# Reading the interface between a minibinder and a DUF4468 protein

The starting design is a 91-residue helical minibinder set against a DUF4468 domain-containing protein from Flavobacterium. All structures and binding changes here come from computation, not from experiment.

Target sequence: MKKIFFFLMLLVSTIVPAQRFELLEGDLKNVRGINAYNVTFDYSQMKVHGYETEEAFLTDKMSIRKGDKAEKFKEEWFSDRENRYEPSFIAYFNKRFPNGEIKVEKNPEVKYTMNVSTIWVYPGYVVEPAKISAIITISETGNPQKILAKLQFDKSIGLEENQYNGHRGDRMAGAYEKLAKNMVIQLKRFL

Starting binder: SLFFPFMDPDEFISQLMDAMNEIQNLLWENLEEMSPEDRERFFEIIDRYGNFRENKKSMSDEALEATVEQLLEDLEYLIAVNEEIDAADEQ

This is the structural model for those sequences.
């Protein structure tokens, strides 16, 4: 009995669970007991699928739009970050903790920061959802070099059932909602 | 065949899909400038194109050719709607 149980424990300990993310640095055990995060968003490393640079993407998409619609596309591409993507991430994240077990907010006085760095985007089309890849880093707000956990989430796909297939900004916001869901799932394992 | 002899059919279909993707994004941004009739037809085309994307690999050659012919007509129509919107906006 004990020899069989010990052998089964060894077999279980060698099985790596399927991961929805890649752990790049630190460990999620380090965030146990944290109830609040300052959240920040970074787009400086973002690549757009199919283009060498974000500028090449914008130039191409503006070239097929007439009059003030070209500049409106560019304005919305950047303003949607603050107006759609970031609010969708924050609202969904906090909704998943209805008793306030963990919350995120834009507040640099919070001791720990969750940085959401978008590294790749596929904006999708009317009949195809948007997708994003991001690196989420948890660190001390006053000491960003002290990394508690750093995770990469690849190709978070917006919800297929909703309005995200219509307007590009809505499709993108859906992908950020899904990113928040994926992060919440990981944090719940360490409550 | 609907295709010219100088173009690979797969490349032609790829270009058709790229054009459909782009024109649908443009028109969605301008839905409120479309007539109710144009909007209804636009949504019919979205559905037809979405079904094509899902099923093209399993279609017979005859079904594929007929569907591509329809989608070309759809594309021409949507381009014309977009040109009408652009012209009206310049007024």
């Amino acid at each position: 009995m004990k020899k069989i149980f010990f052998f089964l424990m060894l077999l279980v300990s060698t099985i790596v669970p399927a991961q929805r993310f890649e752990l790049l640095e630190g460990d999620l055990k380090n965030v146990r007991g944290i109830n609040a995060y300052n959240v920040t968003f970074d787009y400086s490393q973002m690549k757009v699928h199919g283009y060498e640079t974000e500028e090449a993407f914008l130039t191409d998409k503006m070239s097929i739009r007439k009059g003030d619609k070209a500049e409106k596309f560019k304005e919305e591409w950047f303003s949607d970050r603050e107006n759609r993507y970031e609010p969708s991430f924050i609202a969904y994240f906090n909704k998943r903790f209805p008793n306030g077990e963990i919350k995120v907010e834009k507040n640099p006085e919070v001791k720990y920061t969750m940085n959401v760095s978008t590294i790749w985007v596929y904006p999708g089309y009317v009949v195809e959802p948007a997708k994003i890849s991001a690196i989420i880093t948890i660190s001390e707000t006053g000491n960003p070099q002290k990394i508690l956990a750093k995770l990469q989430f690849d190709k978070s796909i917006g919800l297929e059932e909703n309005q995200y297939n219509g307007h590009r900004g809505d499709r993108m916001a859906g992908a950020y909602e899904k990113l928040a869901k994926n992060m919440v799932i990981q944090l719940k394992r360490f409550l | 065949s609907l295709f010219f002899p100088f173009m690979d059919p797969d490349e032609f279909i790829s270009q058709l899909m790229d054009a459909m993707n782009e024109i649908q994004n443009l028109l969605w941004e301008n839905l409120e400038e479309m007539s109710p009739e144009d909007r209804e037809r636009f949504f019919e085309i979205i559905d037809r194109y979405g079904n094509f994307r899902e099923n093209k690999k399993s279609m017979s050659d005859e079904a594929l050719e007929a569907t591509v012919e329809q989608l070309l007509e759809d594309l021409e129509y949507l381009i014309a709607v977009n040109e009408e919107i652009d012209a009206a906006d310049e007024q």

Binder helix 1 runs past the target's K61, I64, R65 and K69 and the loop carrying Y125 and V126. Helix 2 meets that loop at V126 to E128, while helix 3 reaches the target's K66 and K69. Swaps always name binder residues, and each mutant is built from the best design so far and compared with it.

## Helix 1 and its neighbours

Problem: Would E29I+E33Y+D86E help or hurt the interaction?

Solution: Hurt, and badly, by prediction. The binder's E29 and E33 form salt bridges with the target's R65 and K69, and D86 rests against target K66. The mutant cannot be placed reliably, so its contacts are unknown. Removing acids from a positive surface is a plausible cause.

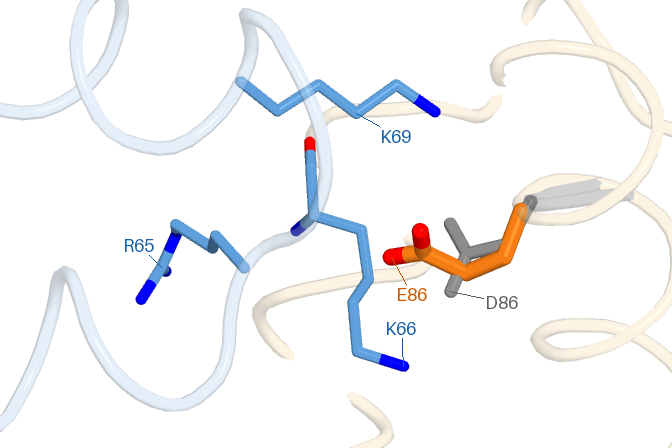
D86E overlaid on the earlier pose near target R65, K66 and K69, with the old side chain gray, the new one orange and target residues blue. Each close-up shows one of several predicted models, with close polar atoms joined by dashes; the text counts only contacts that most of the models share.

Problem: True or false: E29M+E33D would outperform the best design so far.

Solution: False, it is predicted to fall far short, again without a trustworthy pose. Methionine cannot pair with the charge of target R65, and the shorter aspartate may not reach target K69. Either swap could be responsible.

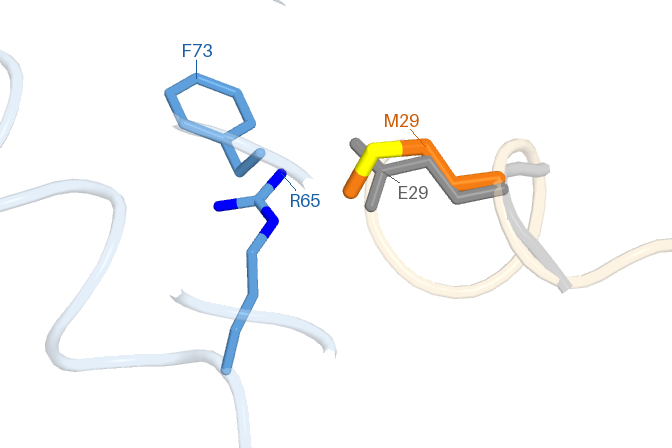
E29M overlaid on the earlier pose near target R65 and F73.

Problem: What's the verdict on N21I+E22I+Y49K?

Solution: Unfavourable, with much weaker predicted binding. Originally, binder N21 lies against target Y125, E22 bonds to target K61 and Y125, and Y49 covers target V127. The mutant's placement is uncertain, but isoleucine cannot make E22's polar bonds, and lysine probably suits a valine neighbour poorly.

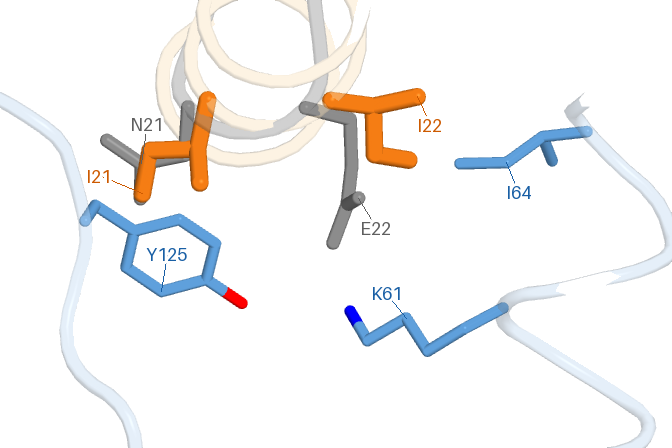
N21I+E22I overlaid on the earlier pose near target K61, I64 and Y125.

Problem: Does binding get worse or better with E22L+N25G+I46V?

Solution: Much worse, most likely, and no dependable pose emerges. Leucine removes E22's charge. Glycine removes the N25 side chain, which lies on target Y125 and hydrogen-bonds to the V126 backbone, and may also loosen the helix. Valine shortens I46, another partner of target V126. Their separate costs are unknown.

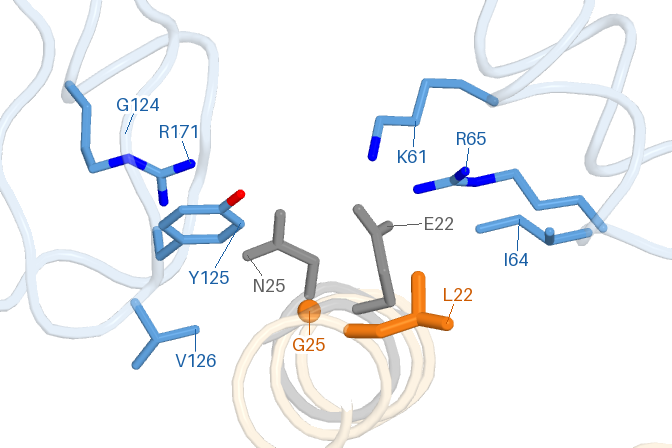
E22L+N25G near target K61, Y125 and V126.

## Helix 2 and the target loops

Problem: Does D47E+R53Y damage the interface?

Solution: No, it likely benefits binding greatly. Binder Y53 keeps the arginine's contact with target V127 and E128, trading the salt bridge to E128 for a hydrogen bond. E47 grazes target Y164, where D47 had no stable partner, and binder E54 gains a hydrogen bond to Y164. Closer engagement of both loops may explain the gain. Both swaps carry forward.

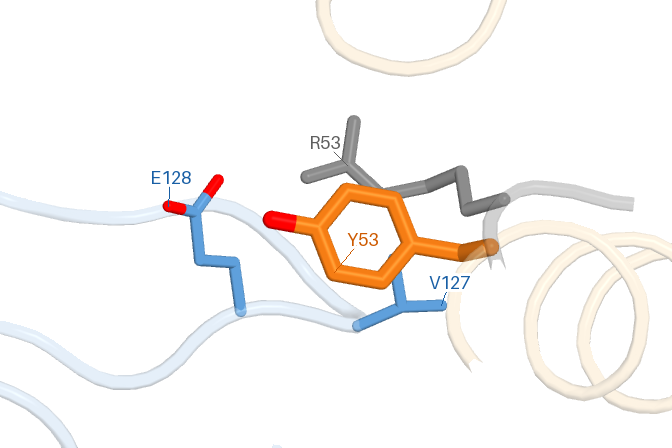
R53Y beside target V127 and E128.

Problem: Would G50H+E54Q+D86E help or hurt?

Solution: Help, according to the prediction. Binder G50 only brushes target V127 and Y164, whereas histidine settles against both and N162, apparently filling a gap. Q54 gives up the hydrogen bond to Y164, and binder E47 makes one instead. E86 stays on target K66. Binder N21 gains a bond to target E128 as Y53 loses its own, and E22 now leans on target Y125. The credit cannot be divided, and all three swaps are kept.

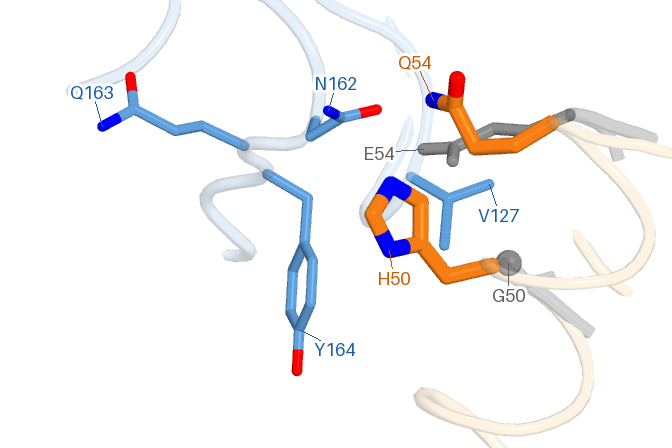
G50H+E54Q among target V127, N162, Q163 and Y164.

Problem: True or false: N30D+E47L+I85Y would beat the best design so far.

Solution: False, its predicted binding is far weaker. Binder D30 turns a hydrogen bond with target K69 into a salt bridge, but E33 loses its bridge to that lysine, so the acids may compete. L47 abandons target Y164, and Y85 loses I85's faint touch on K69. The binder's N21 bond to E128 and H50 contact with N162 also go.

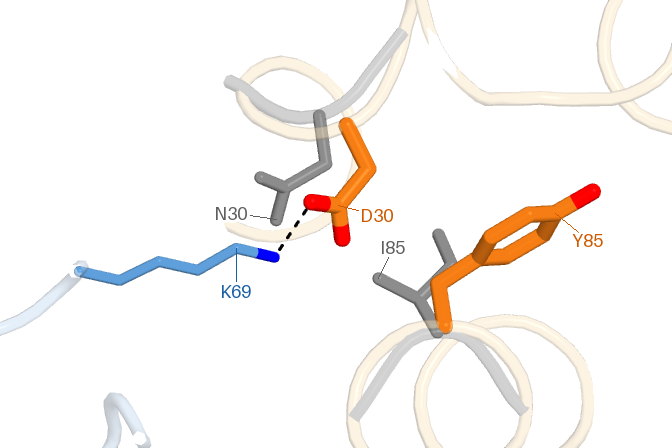
N30D+I85Y near target K69, with the old binder overlaid on the new pose.

Problem: What's the verdict on Y53M?

Solution: Neutral, with predicted binding about unchanged. Methionine stays against target E128 but leaves V127, and binder N21 loses its bond to E128. Neither lost contact seems essential, nor does a ring at this position. The binder keeps Y53.

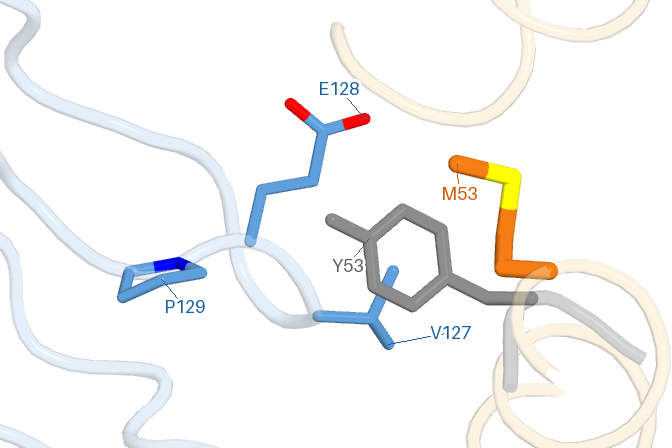
Y53M beside target V127, E128 and P129.

Problem: Does binding get worse or better with H50G+Y53R?

Solution: Far worse, most likely. Both positions return to their starting residues. Binder R53 regains its salt bridge to target E128 but does not cover V127, and G50 loses all of histidine's packing. The N21 and E47 hydrogen bonds and E22's packing on target Y125 also vanish. A restored charge pair apparently cannot make up for these losses.

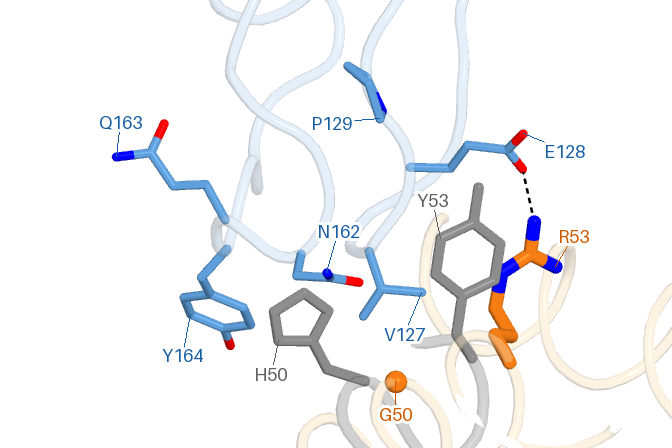
H50G+Y53R near target V127, E128, N162 and Y164.

## Helices 1 and 3 along the target

Problem: Does L26H damage the interface?

Solution: Yes, binding likely suffers severely. Binder L26 nestles against target I64 and R65, and with histidine there the complex cannot be modelled with confidence. A rigid, polar ring is probably a poor match for isoleucine and the hydrocarbon stem of arginine.

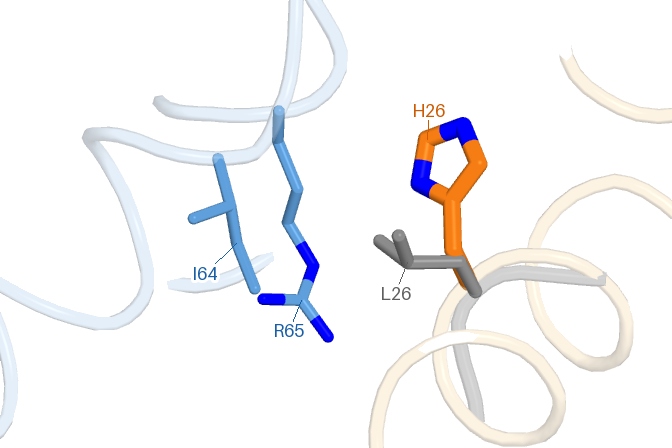
L26H overlaid on the earlier pose beside target I64 and R65.

Problem: Would N21H help or hurt?

Solution: Hurt, by a large predicted margin. Histidine still lies on target Y125 but drops the hydrogen bond to E128, which binder Y53 takes up. Y53M lost the same N21 bond at no clear cost, so the contacts do not fully explain this result.

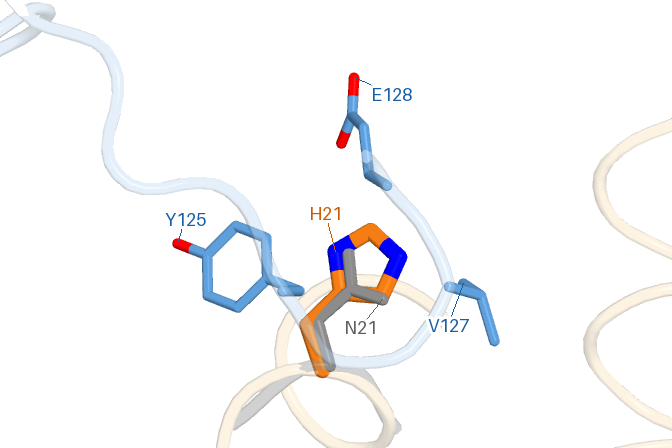
N21H near target Y125, V127 and E128.

Problem: True or false: E86V would outperform the best design so far.

Solution: False, it is expected to underperform. Both side chains touch target K66, so the contacts show no cause. Valine may forfeit a general attraction to the nearby lysines, and it is less suited to a helix.

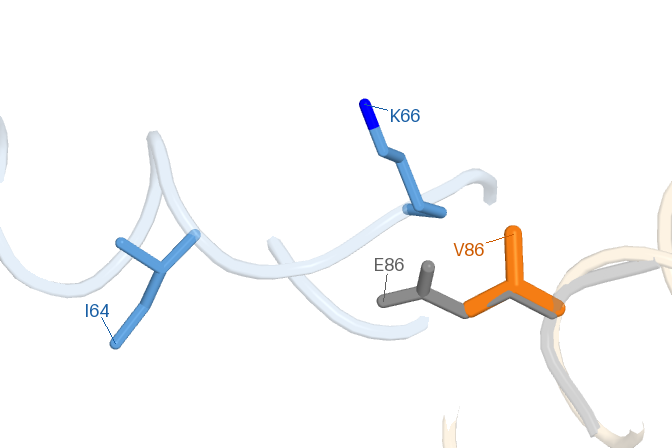
E86V near target I64 and K66.

Problem: What's the verdict on N25D?

Solution: Favourable, as predicted binding improves. Aspartate keeps asparagine's place on target Y125 and its hydrogen bond to the V126 backbone, while adding salt bridges to target R168 and R171. Binder E29 now pairs with R168 too. The gain plausibly comes from adding charge without changing shape, and D25 carries forward.

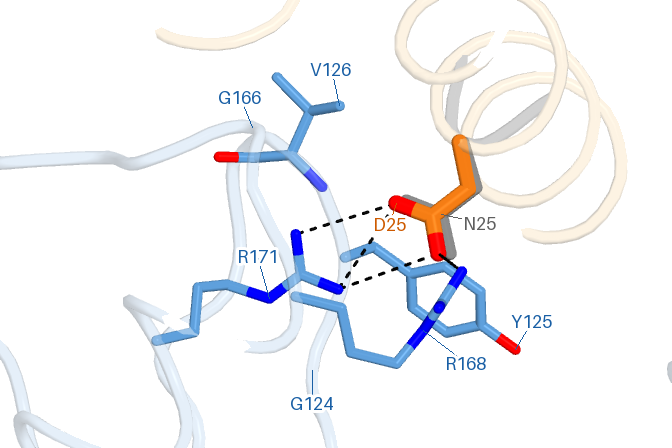
N25D among target Y125, V126, R168 and R171.

## Aromatic contacts and their surroundings

Problem: Does binding get worse or better with W28Y+H50A+Q54E?

Solution: Worse, most likely. Binder Y28 keeps tryptophan's contacts with target V126 and G166 and adds N165 and H167. A50 retains only target V127, losing N162 and Y164, while position 54 shifts its light touch from N162 to Q163. Binder N21, D25 and E47 lose hydrogen bonds, though Y53 gains one to target E128. The smaller residue at 50 is a possible cause, but it is not tested alone.

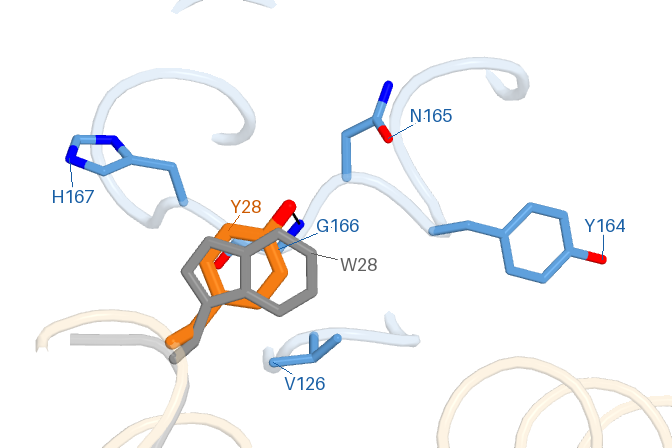
W28Y beside target V126, N165, G166 and H167.

Problem: Does Y49V+E86L damage the interface?

Solution: Yes, binding likely suffers greatly. The new residues still touch their target partners, V127 and K66. Elsewhere, binder D89 loses its salt bridge to target K69, and N30 and E47 lose packing on K69 and Y164. New hydrogen bonds from the E29 backbone to K69 and from Y53 to E128 apparently do not compensate. Lost bulk at 49 and lost charge at 86 may both contribute.

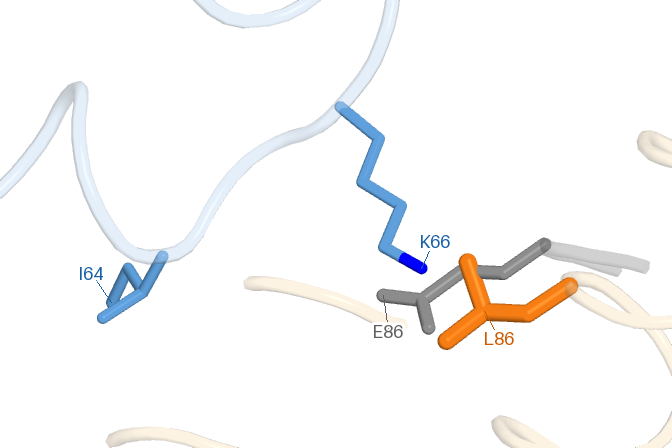
E86L near target I64 and K66.

## The whole interface

The best design overall carries N25D+D47E+G50H+R53Y+E54Q+D86E. It has a confidently modelled interface and is predicted to bind far better than the start.

Final binder: SLFFPFMDPDEFISQLMDAMNEIQDLLWENLEEMSPEDRERFFEIIERYHNFYQNKKSMSDEALEATVEQLLEDLEYLIAVNEEIEAADEQ

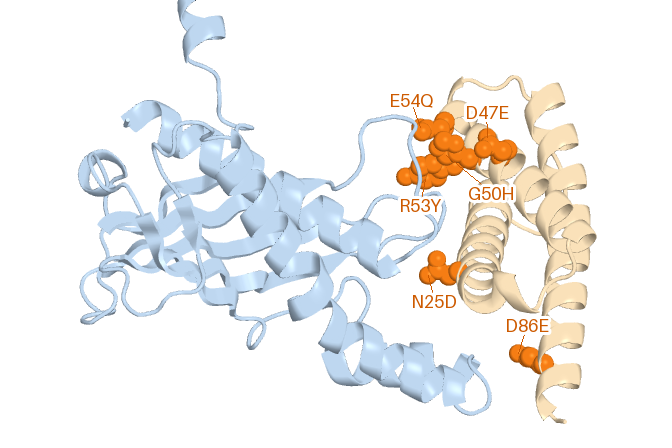
The final complex, with the target pale blue, the binder pale orange and side chains that differ from the start as orange spheres.

The predictions favour a binder that meets this target's lysines and arginines with acids: E22 for K61, D25 for R168 and R171, E29 for R65 and R168, E33 and D89 for K69, and E86 near K66. Single swaps support aspartate over asparagine at binder position 25, glutamate over valine at 86, and leucine and asparagine over histidine at 26 and 21.

They also favour covering the target's V126, V127 and Y164 with binder W28, I46, E47, Y49 and H50, although this evidence comes from combined swaps. Position 53 accepts tyrosine or methionine. The changes to avoid, by these predictions, are stripping acids from the positive face, putting histidine at 21 or 26, and probably shrinking the side chains that cover the loops.